# Designing a nanobody against a Flavobacterium DUF4878 protein

A binding site rich in methionine and phenylalanine poses a problem of fit. Nonpolar side chains need close packing, while the lysines and asparagines among them need polar partners or access to water. The target here, a DUF4878 domain-containing protein from Flavobacterium, presents such a surface across its helices and neighbouring strands, and the binder is a nanobody. All structures and all verdicts on binding below come from computation, not from laboratory measurement.

Target sequence: MKQLKLAALALVLSLSLSSCSGNGPEDTAKKFIEYTNQGKFSKAKELSTDKTAAMLGMAEGFAQGKMEEMKEKNKDVKVEITSSEVNEDKATVKFKLTGGENTSGSENQLNLVKVDGEWKVDMNKEGAR

Starting nanobody: DVQLVESGGGLVQPGGSLRLSCAASGRTFSTRPMGWFRQAPGKEREFVVAIDWDGETHDAVSLEGRFTISRDNAKNTVYLQINSLRPEDTAVYYCASLDYDFDTDPNFAKLRVYWGQGTLVTVSS

Predicted starting complex, target first:
């Protein structure tokens, strides 16, 4: 009797679990913050619900003409995920911004919803109609 | 809280002009960026034009200057002037107020938008 079957099964299961971790709400939130800080609004919109993507169009308009200043202010900013909470198709990701001139290290929060199996940033929940 | 009420929509002919109004109520209107968005049937809501508290404006490049925003802080009102109307401009137009300060907080984690109910503009050919 060979014990290889049990070891191979355990290895495959372990590898499968590890390979599924890359698209969680924490990863999405971190990328969103990084893209907006870099002025990459097209990329940030891809990580967003439709209403949040529309709102980013307005933010992009205000960043027009200030893009190089915004990139300079954010070049040393680091995103530290401090916690997250997932409840079915909703998530809340808490984080800190450090390293930039105006970062306080205060804890901030970003809300996400799962849409068609993908986590999307949803910033319109508060004050939305 | 901010409440926004759009008006001035209606049926217009191609080549015509229309002026929309957005009356704001609630907290300090004059210190908030204001914007106009639109949503055509079956399409995503898209940015049209915005105005900062000091009167600086920013428009969507694809609209090539046919849309002009202005504000009257004494009346807590923003306006959208739409010129050279085309059938593809048919949409529900939304006023929006942005609660965000790019100069003091360069991240978007606390960005909030307050939307109006919308006003329908129909351009018939």
């Amino acid at each position: 009797m060979k014990q290889l079957k049990l070891a191979a099964l355990a290895l495959v299961l372990s590898l499968s679990l590890s390979s599924c971790s890359g698209n969680g709400p924490e990863d999405t939130a971190k990328k969103f913050i990084e893209y907006t800080n870099q002025g990459k609004f097209s990329k940030a919109k891809e990580l967003s619900t439709d209403k949040t993507a529309a709102m980013l169009g307005m933010a992009e308009g205000f960043a027009q003409g200030k893009m190089e200043e915004m990139k300079e202010k954010n070049k040393d900013v680091k995103v530290e995920i401090t916690s997250s909470e997932v409840n079915e198709d909703k998530a809340t990701v808490k984080f800190k911004l450090t390293g930039g001139e105006n970062t306080s290290g205060s804890e901030n929060q970003l809300n996400l919803v799962k849409v068609d199996g993908e986590w999307k940033v949803d910033m319109n929940k508060e004050g939305a109609r | 809280d901010v409440q926004l009420v759009e008006s001035g929509g209606g049926l217009v002919q191609p080549g015509g002009s229309l002026r929309l109004s957005c009356a704001a109520s609630g907290r300090t209107f004059s210190t908030r960026p204001m914007g106009w968005f639109r949503q055509a049937p079956g399409k995503e809501r898209e940015f049209v034009v915005a105005i900062d508290w000091d009167g600086e404006t920013h428009d969507a490049v694809s609209l090539e200057g046919r849309f002009t925003i202005s504000r009257d802080n004494a009346k807590n009102t923003v306006y959208l002037q739409i010129n050279s109307l085309r059938p593809e401009d048919t949409a529900v137009y939304y006023c929006a107020s942005l609660d965000y300060d790019f100069d003091t907080d360069p991240n978007f984690a606390k960005l909030r938008v307050y939307w109006g109910q919308g006003t329908l503009v129909t351009v018939s050919s």

Residues are numbered sequentially along each chain, not by an antibody scheme. In the starting model, the nanobody's CDR1, CDR2 and framework gather around target Met58 and Phe62, while CDR3 extends toward target Phe41 and Phe95. Every swap is in the nanobody, and each trial begins from the best design so far.

Trial 1. Swapping Pro33 to Ala in CDR1, with Phe108 to Asn and Tyr114 to Ile in CDR3, gives a predicted loss. Beforehand, Pro33 rests on target Phe62, Phe108 on target Thr36, Phe41 and Ala59, and Tyr114 on target Gly127. The variant cannot be placed reliably. A polar amide may suit the largely nonpolar surroundings of position 108 poorly, but no swap is tested alone.

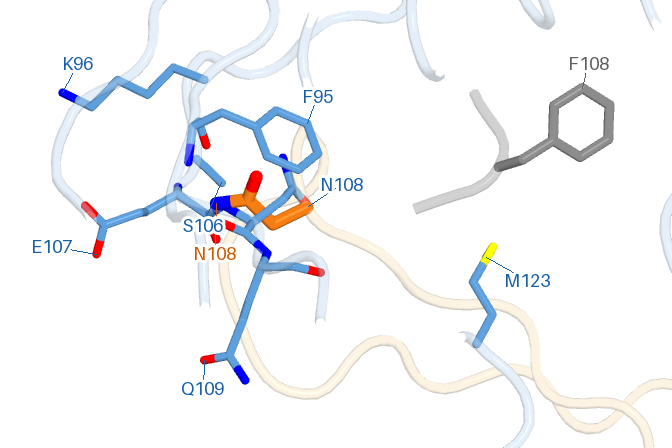
Phe108 to Asn, overlaid on the earlier pose near target Phe95, Asn108 and Met123, with the old side chain gray, the new one orange and target residues blue. Dashes in these pictures mark polar contacts in a single prediction; a bond that most other predictions lack is treated as absent in the text.

Trial 2. With Gly35 to Gln in CDR1, and Phe108 to Arg and Lys110 to Tyr in CDR3, predicted affinity is lower. Gly35 and Lys110 only graze target Met58 and Asn108, respectively, and the variant has no dependable pose. Replacing the packed ring of Phe108 with a charge is one plausible cause. The starting design stays.

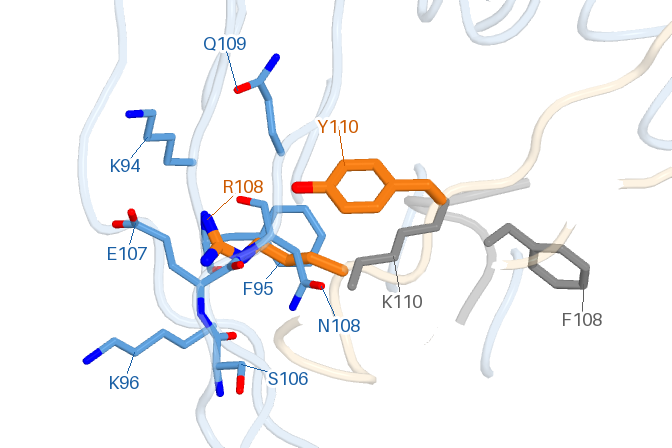
Phe108 to Arg and Lys110 to Tyr, overlaid on the earlier pose near target Lys94, Phe95 and Asn108.

Trial 3. Asp52 to Tyr, in CDR2, is predicted to boost binding greatly. The aspartate holds a charge against target Phe62. Tyrosine instead packs on target Gly65 and Lys66 and hydrogen-bonds to the backbone of target Phe62 and Gly65. Glycine leaves a helix backbone exposed, which probably suits a flat ring with a polar tip. Nanobody Trp53 also gains packing on target Lys66, and nanobody Asp54 forms a salt bridge with it. Tyr52 is carried forward.

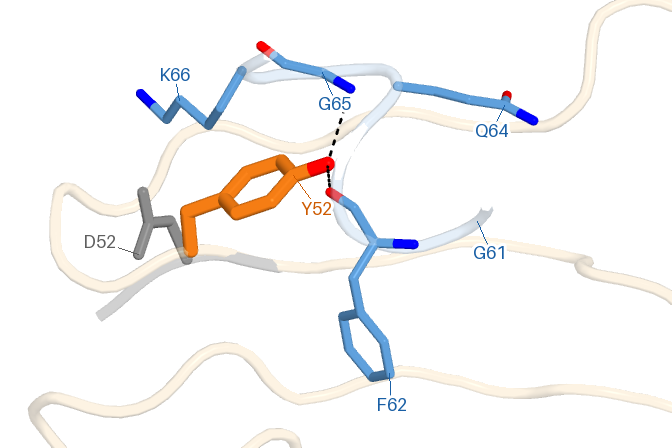
Asp52 to Tyr beside target Phe62, Gly65 and Lys66, with the old binder overlaid on the new pose.

Trial 4. Tyr52 to Pro brings a large predicted loss. Proline has neither the reach nor the hydroxyl of tyrosine and makes no lasting contact. The salt bridges from nanobody Asp54 and Glu56 to target Lys66 vanish, as does the hydrogen bond from nanobody His58 to target Gln64. Tyr52 therefore appears to steady its CDR2 neighbours.

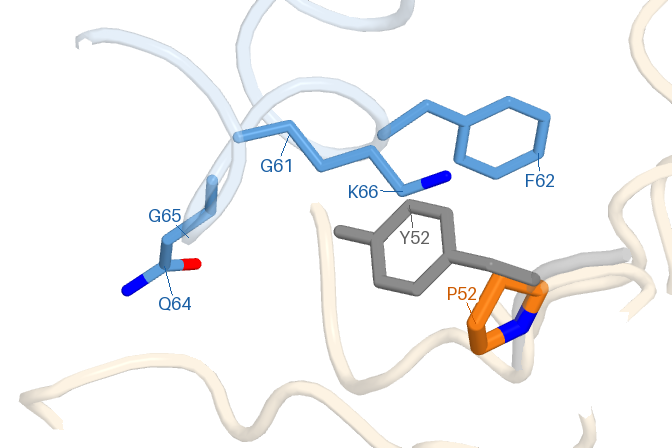
Tyr52 to Pro near target Phe62, Gly65 and Lys66.

Trial 5. Pro33 to Met, Gly35 to Ile and His58 to Asn together make predicted affinity much lower. Originally Pro33 packs on target Phe62, Gly35 brushes it, and His58 in CDR2 lies against target Gln64 and Gly65. The larger CDR1 side chains might crowd the phenylalanine, but without a trustworthy pose this is conjecture.

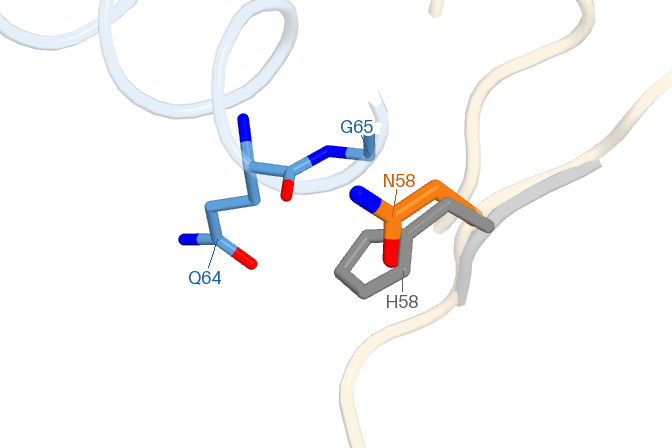
His58 to Asn, overlaid on the earlier pose beside target Gln64 and Gly65.

Trial 6. Ala50 to Val in CDR2 and Asn107 to Arg in CDR3 are predicted to diminish binding. Valine still packs on target Phe62, and arginine on target Leu97. However, the asparagine's hydrogen bond to target Asn108 is gone, and nanobody Leu98 leaves target Ala59. A short amide may fit this strand better than a long cation, although the valine could also be responsible.

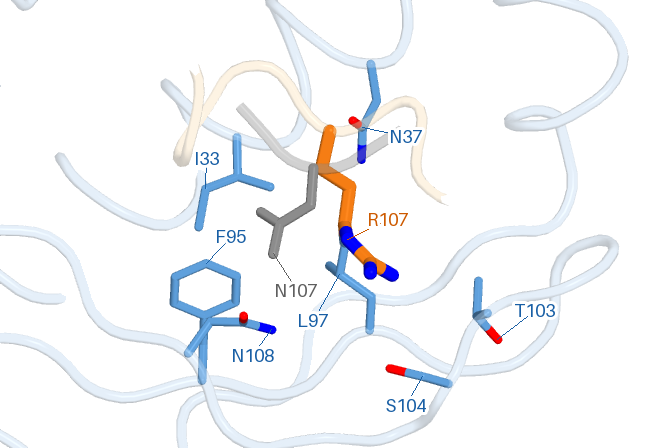
Asn107 to Arg near target Phe95, Leu97 and Asn108.

Trial 7. Ala109 to Ser, in CDR3, leaves predicted affinity essentially unchanged. Alanine packs on target Phe95 and Leu110, whereas serine keeps only the leucine. Elsewhere, nanobody Pro106 gains target Leu97, and nanobody His58 loses its hydrogen bond. Either small side chain seems acceptable, and the best design so far retains alanine.

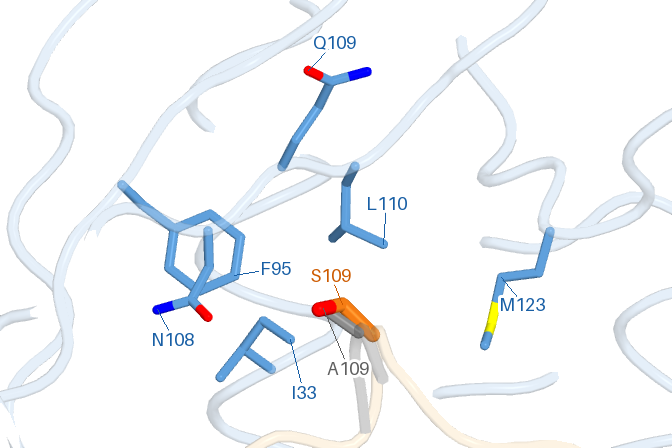
Ala109 to Ser beside target Phe95 and Leu110.

Trial 8. For Ala50 to Ser, Tyr52 to Met and Leu98 to Val, the result is a large predicted loss. All the original residues contact target Phe62. The nanobody now shifts, and their replacements meet target Met58 instead, the serine only faintly. Methionine lacks the tyrosine's backbone hydrogen bonds. Nanobody Asn107 finds new hydrogen bonds to target Ile33, Thr36 and Asn37, but these apparently cannot make up for the disrupted packing around target Phe62.

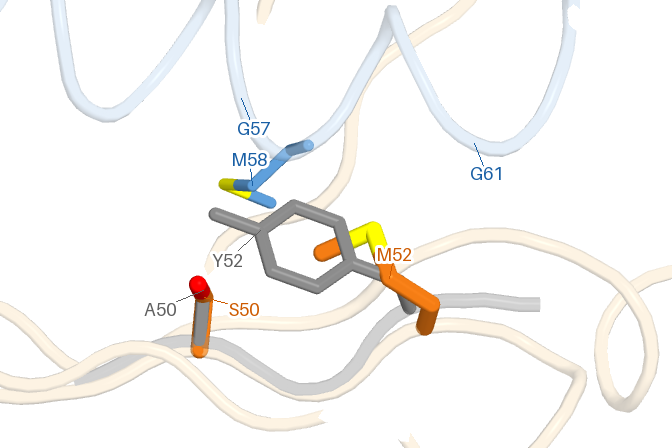
Tyr52 to Met and Ala50 to Ser near target Gly57, Met58 and Gly61, with the old binder overlaid on the new pose.

Trial 9. Predicted affinity is lower after Tyr52 to Phe, Tyr100 to Trp and Tyr114 to Gly. Phenylalanine packs on target Phe62 but makes no backbone hydrogen bonds. In CDR3, position 100 loses its light touch on target Met70 and Asn74, and position 114 leaves target Gly127. The result suggests that the hydroxyl of Tyr52 matters, without isolating it.

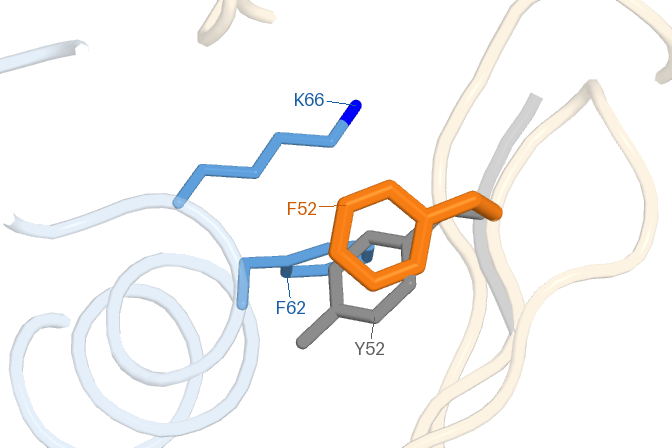
Tyr52 to Phe near target Phe62 and Lys66, with the old binder overlaid on the new pose.

Trial 10. Combining Pro33 to Asp, Phe102 to Glu and Ala109 to Ser is predicted to diminish binding sharply. Phe102, in CDR3, packs on target Phe62, Ala63 and Met70, while glutamate holds no stable contact there. The pose moves, Asp33 lies against target Phe62, and Ser109 merely grazes target Met123. Since the serine alone is neutral, the likelier cause is introducing carboxylates at a nonpolar patch, where shedding their water is costly.

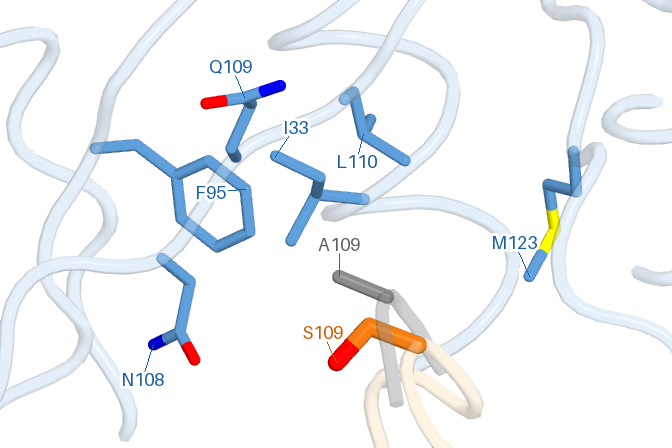
Ala109 to Ser near target Phe95, Leu110 and Met123.

Trial 11. Ser97 to Gln, Ala109 to Ser and Val113 to Ile, all in CDR3, yield a predicted gain. Position 97 only skims target Phe62 before and after, and position 109 trades its packing on target Phe95 and Leu110 for looser contact. Valine scarcely reaches the target helix, but isoleucine packs on its Met58 and Ala59. Nanobody Asn107 also gains target Phe95. Better filling at position 113 is a reasonable, unproven explanation. All three swaps are kept.

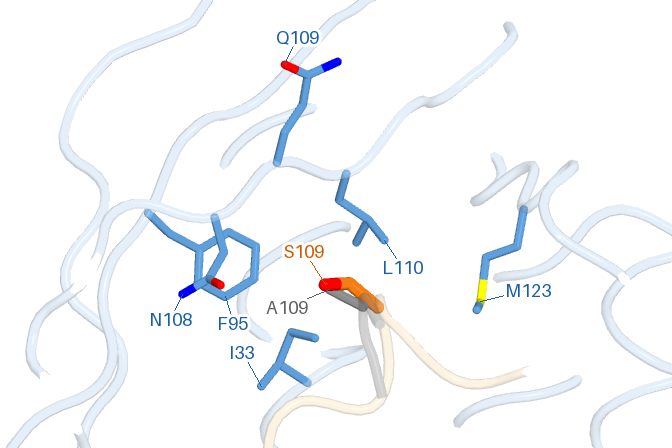
Ala109 to Ser among target Ile33, Phe95, Leu110 and Met123.

Trial 12. Phe108 to Ser, Ser109 to Ala and Leu111 to Lys make predicted affinity far lower. The phenylalanine's packing on target Thr36, Phe41, Leu56 and Met70 disappears. Leu111 in CDR3 sits on target Met55 and Ala59, but in the shifted pose lysine meets target Thr36 instead. Alanine regains target Phe95. Turning the nonpolar positions 108 and 111 polar probably accounts for the loss.

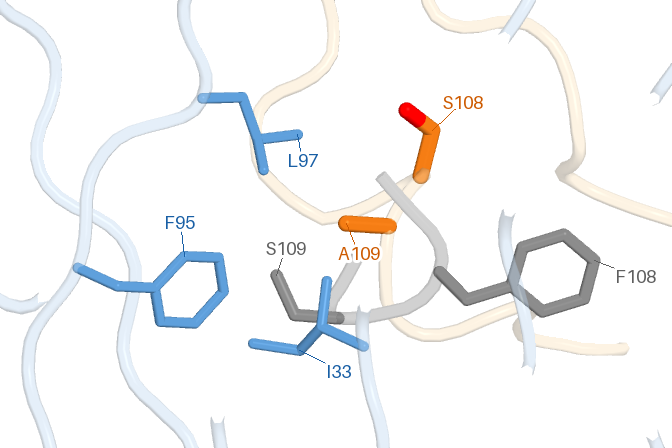
Phe108 to Ser and Ser109 to Ala near target Ile33, Phe95 and Leu97, with the old binder overlaid on the new pose.

Trial 13. Asp105 to Ser and Phe108 to Pro, both in CDR3, are predicted to boost binding. Serine lightly touches target Asn74, where aspartate has no steady partner. Proline keeps target Thr36 and exchanges the phenylalanine's other contacts for target Phe32 and Ile33. The gain comes even though nanobody Asp103 loses a salt bridge to target Lys73. Considering the Asn, Arg and Ser variants, position 108 seems to need nonpolar character rather than aromaticity, and proline may also stiffen the loop. Both swaps join the best design so far, with the credit undivided.

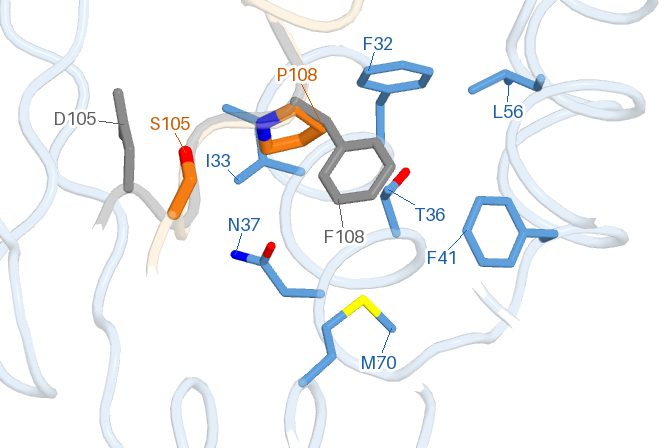
Phe108 to Pro and Asp105 to Ser, with target Phe32, Ile33, Thr36 and Phe41.

Trial 14. With Trp53 to Arg in CDR2 and Ile113 to Leu, predicted affinity is higher. Arginine gives up the tryptophan's packing on target Lys66, and nanobody Asp103 now forms a salt bridge with that lysine. Leucine keeps target Met58 and Ala59 and adds target Met55 and Phe62. Branching farther from the backbone may let it fit this helix face better, though either swap could contribute. Both are carried forward.

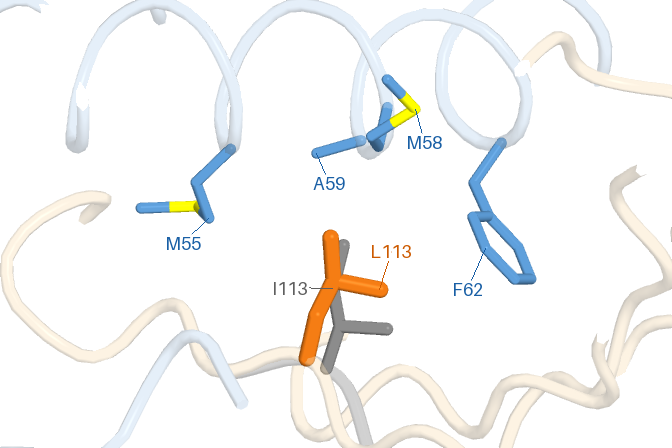
Ile113 to Leu against target Met55, Met58, Ala59 and Phe62.

Trial 15. A large predicted loss follows Tyr52 to Lys, Pro106 to Gly and Leu113 to Val. Lysine replaces the tyrosine's packing and hydrogen bonds with a positive charge near target Lys66, whose salt bridge to nanobody Asp54 breaks. Glycine, in CDR3, keeps the backbone hydrogen bond to target Asn37 but loses proline's packing on target Val77, Leu97, Asn102 and Thr103. Valine reaches only target Met55. Repulsion and lost packing could both be at work.

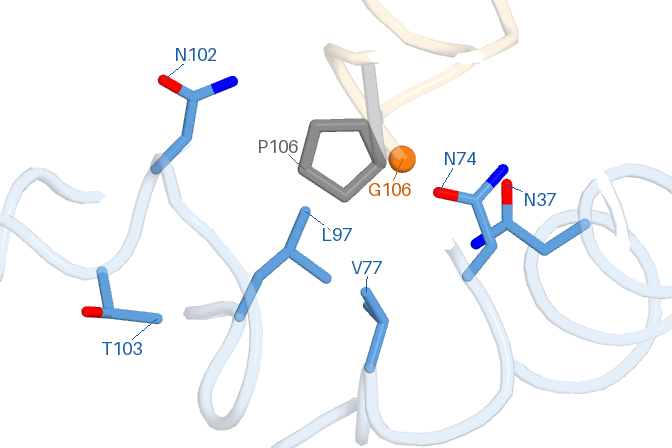
Pro106 to Gly near target Asn37, Val77, Leu97 and Thr103.

The best design overall is that of trial 14, with a confidently modelled interface and much higher predicted affinity than the start. It carries Tyr52, Arg53, Gln97, Ser105, Pro108, Ser109 and Leu113.

Final nanobody: DVQLVESGGGLVQPGGSLRLSCAASGRTFSTRPMGWFRQAPGKEREFVVAIYRDGETHDAVSLEGRFTISRDNAKNTVYLQINSLRPEDTAVYYCAQLDYDFDTSPNPSKLRLYWGQGTLVTVSS

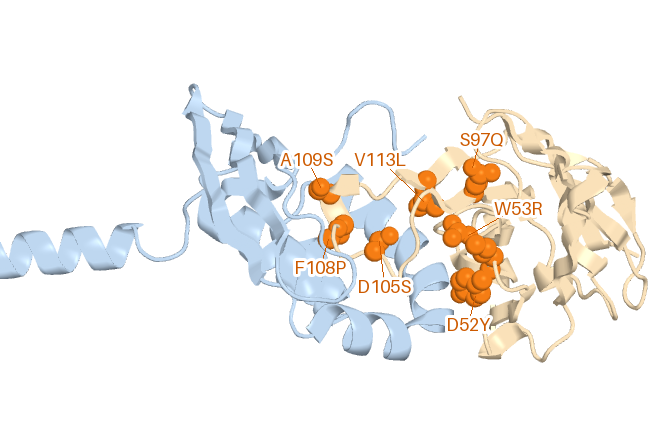
The final complex, with the target pale blue, the nanobody pale orange and side chains that differ from the start as orange spheres.

The predictions favor a nonpolar enclosure for target Phe62, built from nanobody Pro33, Phe37, Ala50, Leu98, Phe102 and Leu113, with Leu111 and Leu113 covering target Met55 and Ala59. The clearest preference is for tyrosine at nanobody position 52, which both packs on the helix and hydrogen-bonds to its backbone. Nearby, acidic side chains at nanobody positions 54, 56 and 103 pair with target Lys66. Along CDR3, the models favor proline at 106, an amide at 107, a nonpolar ring at 108 and a small residue at 109. They disfavor replacing Tyr52 and, on the less direct evidence of combined swaps, enlarging positions 33 and 35 or placing polar or charged side chains at 33, 102, 108 and 111.